Interviewer: The target is a DUF7793 domain-containing protein, with this sequence: MLPAMPRAAHAPYELWREDGLLRVELTAQARIGRWEMCELIRLAEAMDPQGSMPLLVMLGPQVRVSPDARTLLVRCSKRRGRAVAFIAAELADRLQGEFFLRFHKPAFPFRVCAEVHEALAWIARWKPQLMPLPRSPSDC

The starting minibinder is: QSPFEELLDAVPGGILRFANLKDETGDGVFLRVEATMADGRVITLQVPPTVSFNEIFRRIRRAVRELLQ

Predicted structure:
């Protein structure tokens, strides 16, 4: 039996596929912990089993990604290798991405951007042939 | 062809969005799937987190087909 439908539910993220990209929008003030990150990774894997599709991440203001979630992302990304563009309008939110880039040093291509068009231009540099090899799905 | 790709064939020119939700009590988490078709019609389904993503894709595809005839 399904519980009653949530009214005015707060979704920490929305994920979809459009124009050859995986897109994630993180809701303002969302807290992305290990569980949310694992869900996102598994859903992205189901929507792109080849692991070749670039990911566009759009942050609402004041989103927080926990250290456990960042660690999980780095661990899982070594097996997938997709390009990730990280977009945040506010400087404080972009600094989260810059810190991740500088100190966690993800093995996948990762870029911090202020605007969507900047991210799209960077992603356009990543050709499909950069990911032609088959890859095993990873468990999270 | 994967179940997700089969779903995309049923929603040509459309967009599928996935979001998680908590129920009114805050105890459960549900995956909301929203299919927006090219003609603007929207199908929404909410499923418990125990349902596999491939099964979710199949359920949405079935709902779209039944709605469109």
């Amino acid at each position: 039996m399904l519980p009653a439908m949530p009214r005015a539910a707060h979704a920490p993220y929305e994920l979809w596929r459009e124009d050859g990209l995986l897109r994630v929008e993180l809701t303002a003030q969302a807290r992305i912990g290990r569980w949310e990150m694992c869900e996102l990774i598994r859903l992205a894997e189901a929507m792109d089993p080849q692991g070749s599709m670039p990911l566009l991440v759009m942050l609402g203001p004041q989103v927080r990604v926990s250290p456990d979630a960042r660690t999980l992302l780095v661990r899982c990304s070594k097996r997938r290798g997709r390009a990730v563009a990280f977009i945040a309008a506010e400087l404080a939110d972009r600094l989260q991405g810059e810190f991740f880039l500088r100190f966690h040093k993800p093995a996948f291509p990762f870029r911090v951007c202020a605007e969507v068009h900047e991210a799209l231009a960077w992603i356009a540099r990543w050709k499909p042939q950069l990911m032609p090899l088959p890859r095993s799905p990873s468990d999270c | 062809q994967s179940p997700f790709e089969e779903l995309l064939d049923a929603v040509p020119g459309g967009i599928l969005r996935f979001a998680n939700l908590k129920d009114e009590t805050g105890d459960g988490v549900f995956l909301r799937v929203e299919a927006t078709m090219a003609d603007g019609r929207v199908i929404t389904l909410q499923v418990p987190p125990t349902v596999s993503f491939n099964e979710i894709f199949r359920r949405i595809r079935r709902a779209v087909r039944e709605l469109l005839q």

Designer: All structures and binding outcomes here are computed, and would need experiments to confirm them.

Interviewer: Does the binder swap Ile15→Val damage the interface?

Designer: No, predicted binding holds. Valine in this loop rests against the target's Trp16 and Glu18, whereas the starting design has no reliable placement. That brings no clear gain, so the start remains the current lead.

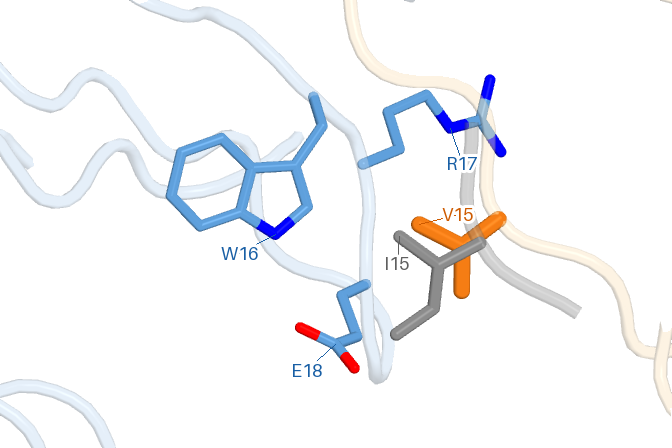
Ile15→Val beside target Trp16, Arg17 and Glu18, with the old side chain gray, the new one orange and target residues blue. Only one of the repeated predictions is pictured each time, with dashes for its possible hydrogen bonds; the text counts only contacts that most of the models share.

Interviewer: Should Leu16→Phe with Arg17→Gln go into affinity maturation?

Designer: No, the pair is predicted to undermine binding. It enlarges a loop residue and removes a charge from the binder's first strand. Neither version docks convincingly, so contacts cannot explain the loss.

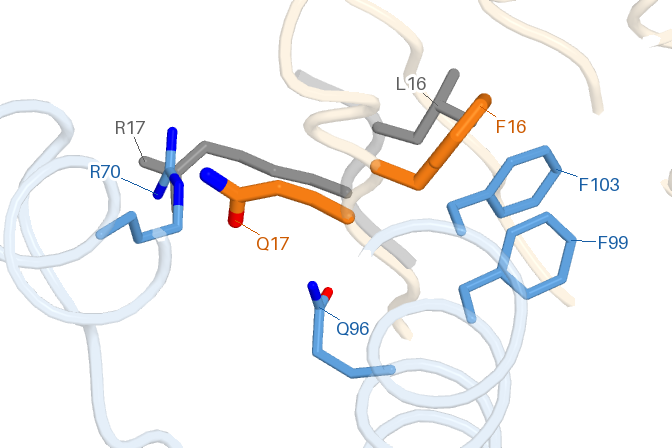
Leu16→Phe and Arg17→Gln, with the old binder overlaid on the new pose, near target Arg70, Gln96, Phe99 and Phe103.

Interviewer: Choose one label for Ile15→Phe: beneficial, detrimental or neutral.

Designer: Detrimental, by prediction. An aromatic ring replaces the branched loop side chain, but the binder's placement stays uncertain, leaving the cause unclear.

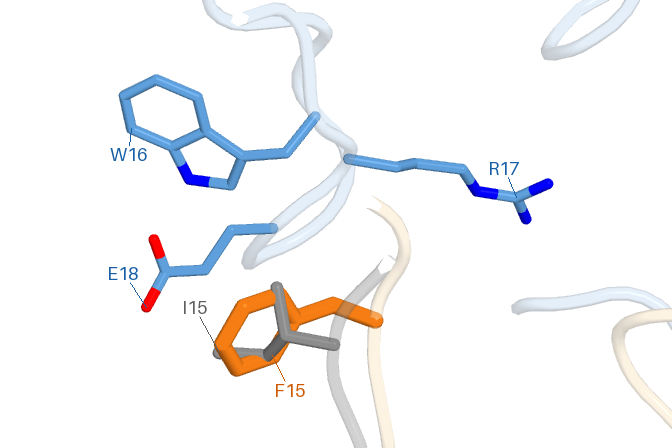
Ile15→Phe near target Trp16, Arg17 and Glu18.

Interviewer: Can you tell me whether Asn54→Asp harms the interface?

Designer: Binding is expected to hold. This adds a negative charge to the binder's second helix without settling where it docks. The starting design stays.

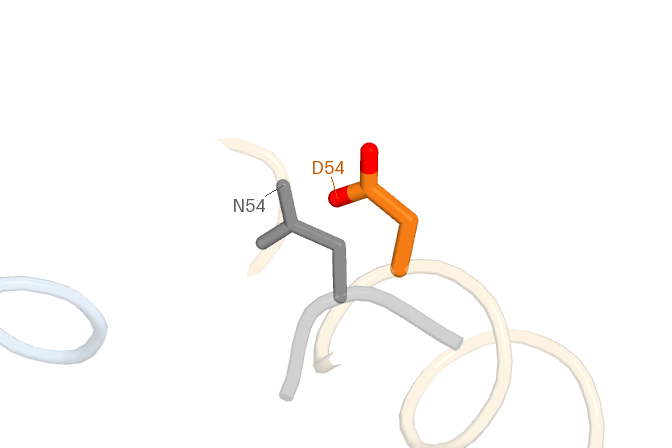
Asn54→Asp, with no target residue close enough to draw.

Interviewer: Is Asn20→His worth carrying forward?

Designer: Yes, it boosts predicted binding greatly. The binder now has a defined pose, with His20 on its first strand hydrogen-bonding to the target's Tyr13 and Glu39 and also lying against Trp35 and Leu43. A ring with polar nitrogens plausibly suits this mixed polar and hydrophobic patch. This becomes the current lead.

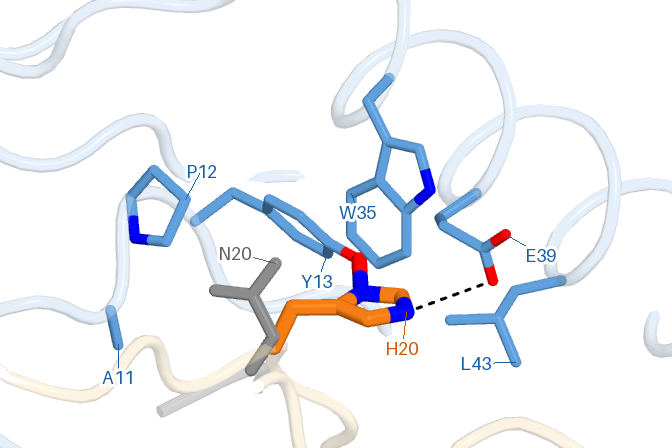
Asn20→His among target Ala11, Pro12, Tyr13, Trp35, Glu39 and Leu43.

Interviewer: Which label fits the next step, Glu24→Asn?

Designer: Beneficial in the predictions, and it joins the current lead. Glu24 on the first strand only grazes target His10, and asparagine makes no lasting contact. The binder shifts, however: its Arg17, Leu31 and Phe53 now meet target Glu14, Trp35 and Arg42, respectively. Some contacts go, including His20's hydrogen bond to target Glu39. The gain may come from this repositioning.

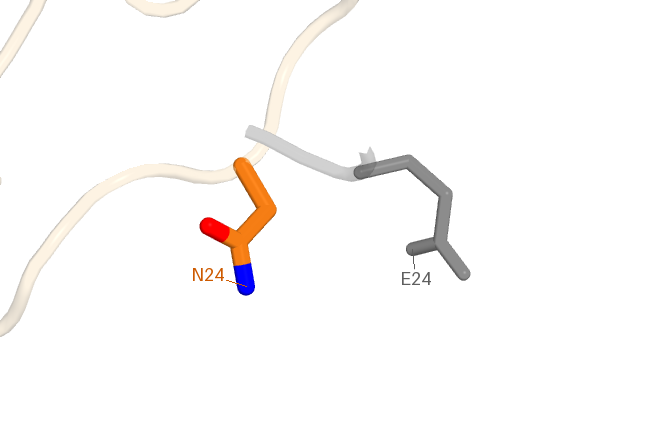
Glu24→Asn, with the old binder overlaid on the new pose and no target residue close enough to draw.

Interviewer: Do Val29→Ile and Phe53→Trp together damage the interface?

Designer: Yes, predicted binding suffers badly. Position 29, on the second strand, has no persistent contact either way. In the second helix, Trp53 keeps target Leu43 but trades Arg42 for Ala46. The pose moves, and binder Phe57 loses target Leu43. This step alone cannot divide the blame.

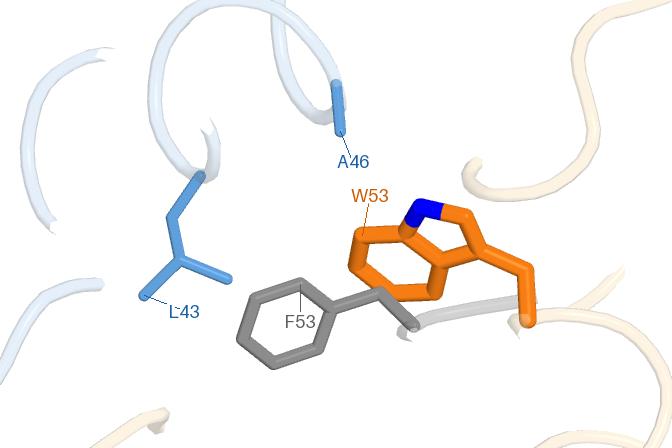
Phe53→Trp near target Leu43 and Ala46, with the old binder overlaid on the new pose.

Interviewer: Should Phe53→Trp go forward by itself?

Designer: No, it weakens modelled binding. Tryptophan keeps the target's Arg42 and Leu43 and adds Ala46, yet the binder moves. Despite new contacts elsewhere, its Arg17 and Leu31 lose their packing against target Glu14 and Trp35. The larger ring may disturb the wider fit.

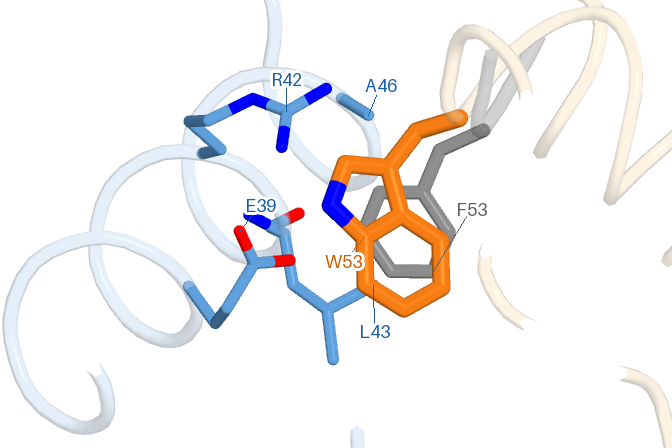
Phe53→Trp beside target Glu39, Arg42, Leu43 and Ala46.

Interviewer: Is Leu21→Pro beneficial, detrimental or neutral?

Designer: Strongly detrimental, as computed. Leu21 rests against target Ala11, and with proline the binder has no dependable pose. Proline lacks a backbone NH and restricts the chain, so it probably distorts this part of the first strand.

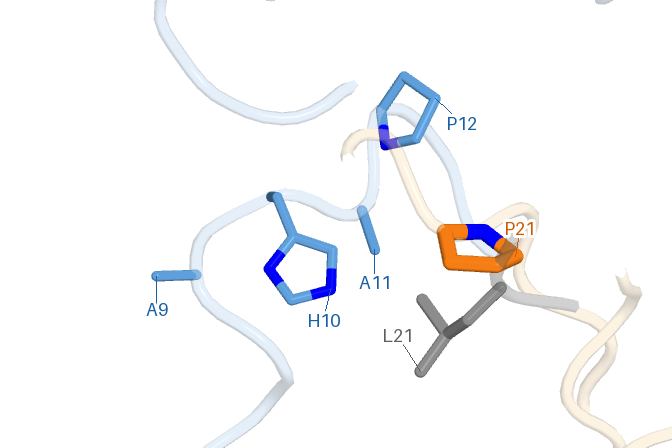
Leu21→Pro near target Ala9, His10, Ala11 and Pro12.

Interviewer: Would Gly14→Lys with His20→Thr hurt the interface?

Designer: No, the pair is predicted to benefit binding, and both enter the current lead. Loop position 14 only brushes target Arg17, before and after. His20 lies against target Tyr13, Trp35 and Glu39, while the smaller threonine keeps just Tyr13 and hydrogen-bonds to it. Binder Val29 and Pro49 now reach target Trp35, and binder Leu31 moves from there to Glu39. Threonine may make room for them, but neither swap is tested alone.

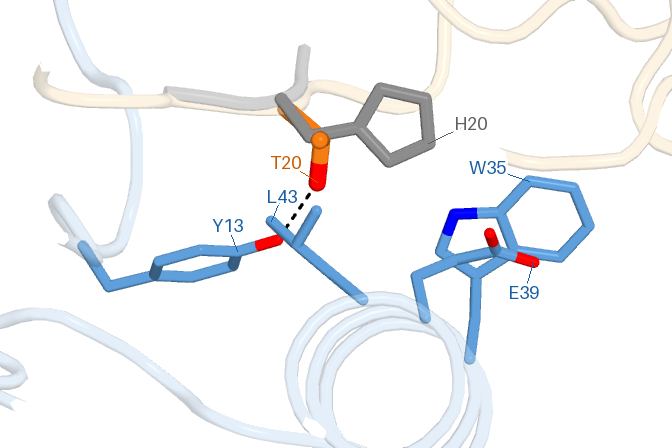
His20→Thr among target Tyr13, Trp35, Glu39 and Leu43.

Interviewer: Does Lys22→Arg belong in the maturation round?

Designer: It is optional, since predicted binding is about the same. Both first-strand side chains lean on target Trp35, perhaps through their similar hydrocarbon stems. The current lead keeps lysine.

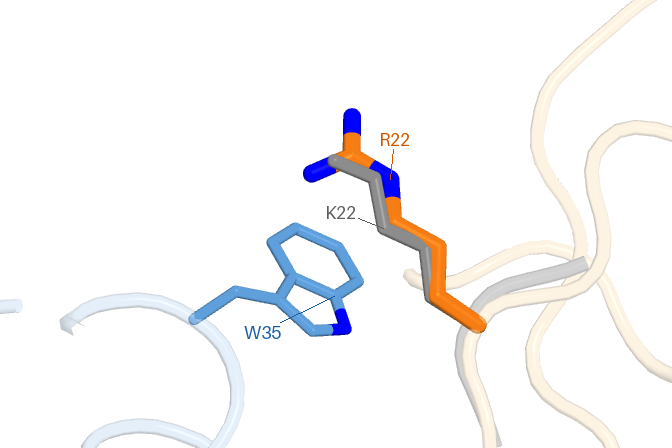
Lys22→Arg beside target Trp35.

Interviewer: How would you label Ile15→Glu with Glu34→Asp?

Designer: Highly detrimental to predicted binding. Ile15 touches target Glu18, while Glu34 on the second strand hydrogen-bonds to the backbone of target Ala8. After the swaps, no reliable pose remains. Charge repulsion at 15 or shorter reach at 34 could be responsible.

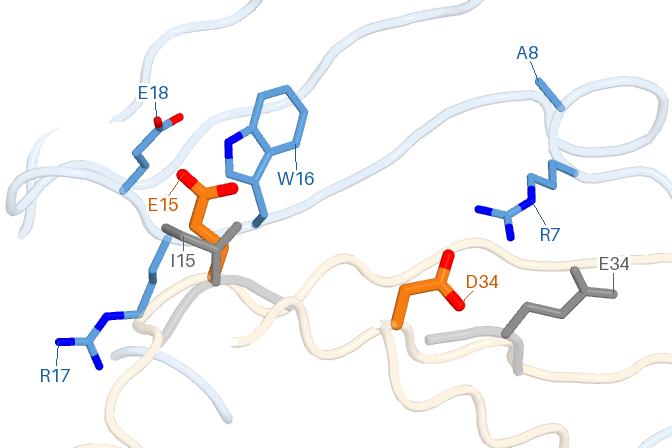
Ile15→Glu and Glu34→Asp near target Arg7, Ala8, Trp16, Arg17 and Glu18.

Interviewer: Does Glu34→His damage the interface?

Designer: No, modelled binding holds. Histidine gives up the hydrogen bond to target Ala8 and hardly reaches that residue, suggesting the bond is dispensable. With no clear gain, Glu34 stays.

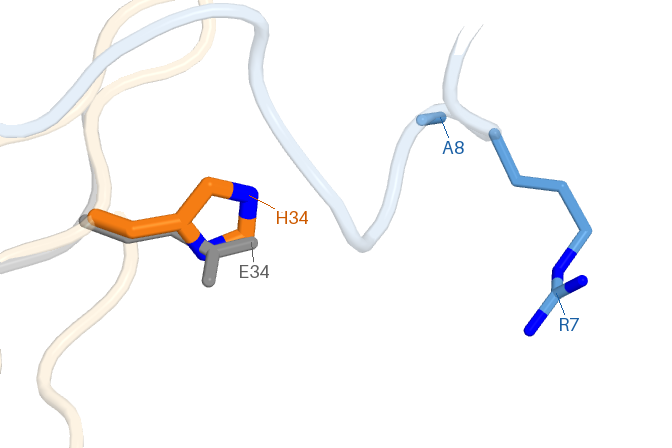
Glu34→His near target Arg7 and Ala8.

Interviewer: Should Phe57→Trp be taken forward?

Designer: No, it sharply undermines predicted binding. Phe57, in the second helix, sits against the target's helical Leu43 and Ala46. With tryptophan the docking becomes uncertain, perhaps because this hydrophobic spot cannot accommodate the larger ring.

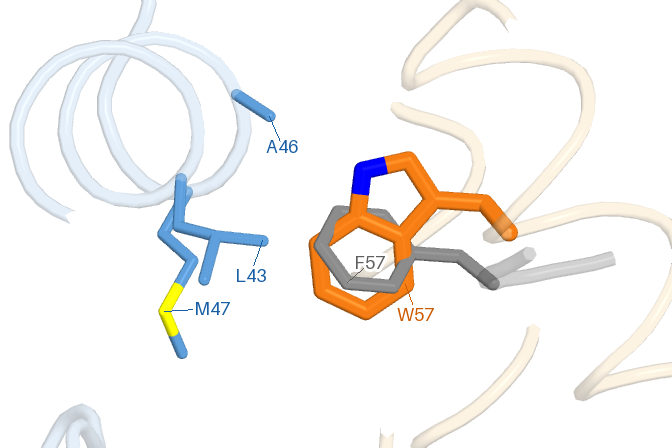
Phe57→Trp beside target Leu43, Ala46 and Met47.

Interviewer: What label goes on Lys22→Pro with Gly26→Pro?

Designer: Neutral, by prediction, so the current lead is unchanged. Pro22 still meets target Trp35, and loop position 26 still has no lasting contact. Binder Leu31 returns from target Glu39 to Trp35, as binder Val29 and Pro49 leave that tryptophan. A positive charge at 22 appears unnecessary.

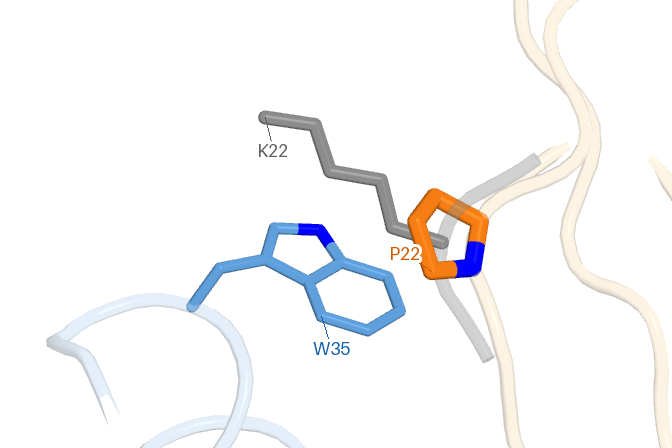
Lys22→Pro beside target Trp35.

Interviewer: Is Ile15→Tyr harmful to the interface?

Designer: Yes, binding is expected to suffer greatly. Isoleucine's contact with target Glu18 gives way to an unresolved pose. As with phenylalanine earlier, an aromatic ring may be too bulky for this loop.

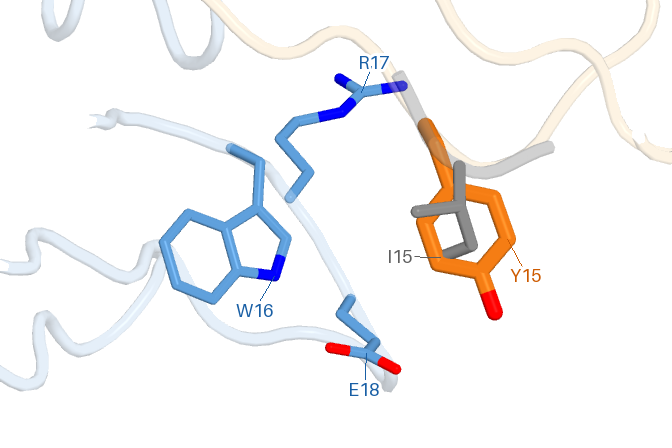
Ile15→Tyr near target Trp16, Arg17 and Glu18.

Interviewer: Would you put Arg17→Phe into affinity maturation?

Designer: No, it lowers predicted binding. The binder's Arg17 forms salt bridges with target Glu14 and Glu25 and lies against Trp16. Phenylalanine instead touches target Met47 and makes a backbone hydrogen bond with Leu15. In the shifted pose, binder Phe18 loses its own backbone bond to that leucine. The new contacts apparently cannot replace the charge pairing.

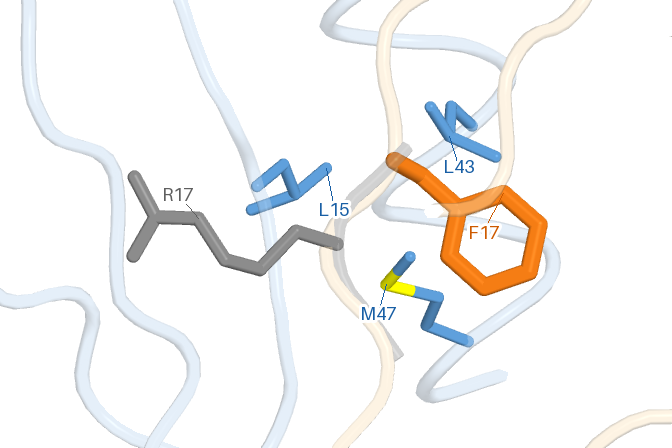
Arg17→Phe near target Leu15, Leu43 and Met47, with the old binder overlaid on the new pose.

Interviewer: Choose a label for Ile15→Leu.

Designer: Strongly detrimental in the predictions. Isoleucine rests on target Glu18, whereas leucine merely skims target Arg17. They are the same size, so shape seems to matter. Isoleucine branches next to the backbone, as does valine, which is tolerated in the starting design.

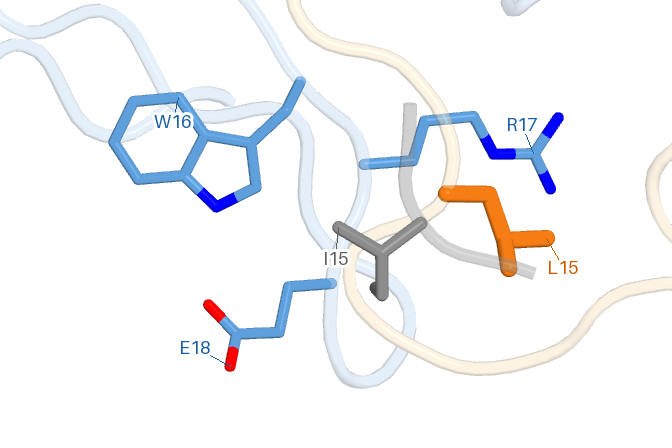
Ile15→Leu near target Trp16, Arg17 and Glu18.

Interviewer: Which design comes out best overall?

Designer: The one carrying Gly14→Lys, Asn20→Thr (by way of histidine) and Glu24→Asn. It has a confidently modelled interface and is predicted to bind far better than the start. Its sequence is: QSPFEELLDAVPGKILRFATLKDNTGDGVFLRVEATMADGRVITLQVPPTVSFNEIFRRIRRAVRELLQ

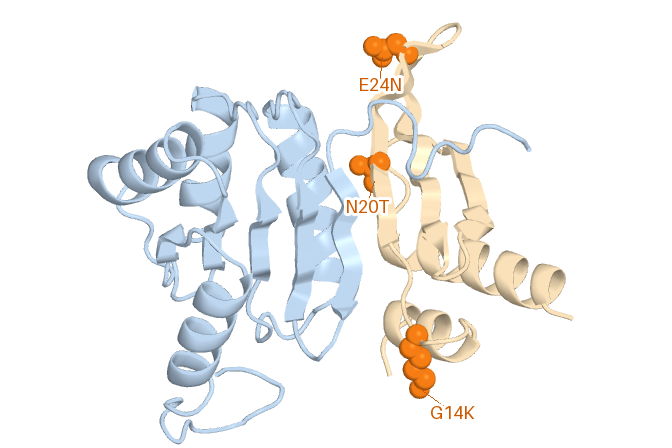
The whole final complex, with the target pale blue, the binder pale orange and side chains that differ from the start as orange spheres.

Interviewer: What does this target want from a binder?

Designer: The predictions favor a first strand that pairs with the target, through a backbone bond from binder Phe18 to target Leu15. Along it, they favor arginine at 17 for target Glu14 and Glu25, and leucine at 21 against target Ala11 and Pro12. At 20, threonine or histidine can engage target Tyr13, though the starting asparagine suggests that polarity alone is not enough.

Against the target's helix, they favor phenylalanines at binder positions 18, 53 and 57 around target Leu43, with binder Lys22, Val29 and Pro49 covering target Trp35. The binder's first helix adds Phe4 against target Met47 and a salt bridge from Glu5 to target Arg17.

Binder positions 22 and 34 tolerate some change, while 15 seems to need isoleucine's branching. The predictions argue against leucine or aromatics at 15, losing the charge at 17, proline at 21, and tryptophan at 53 or 57.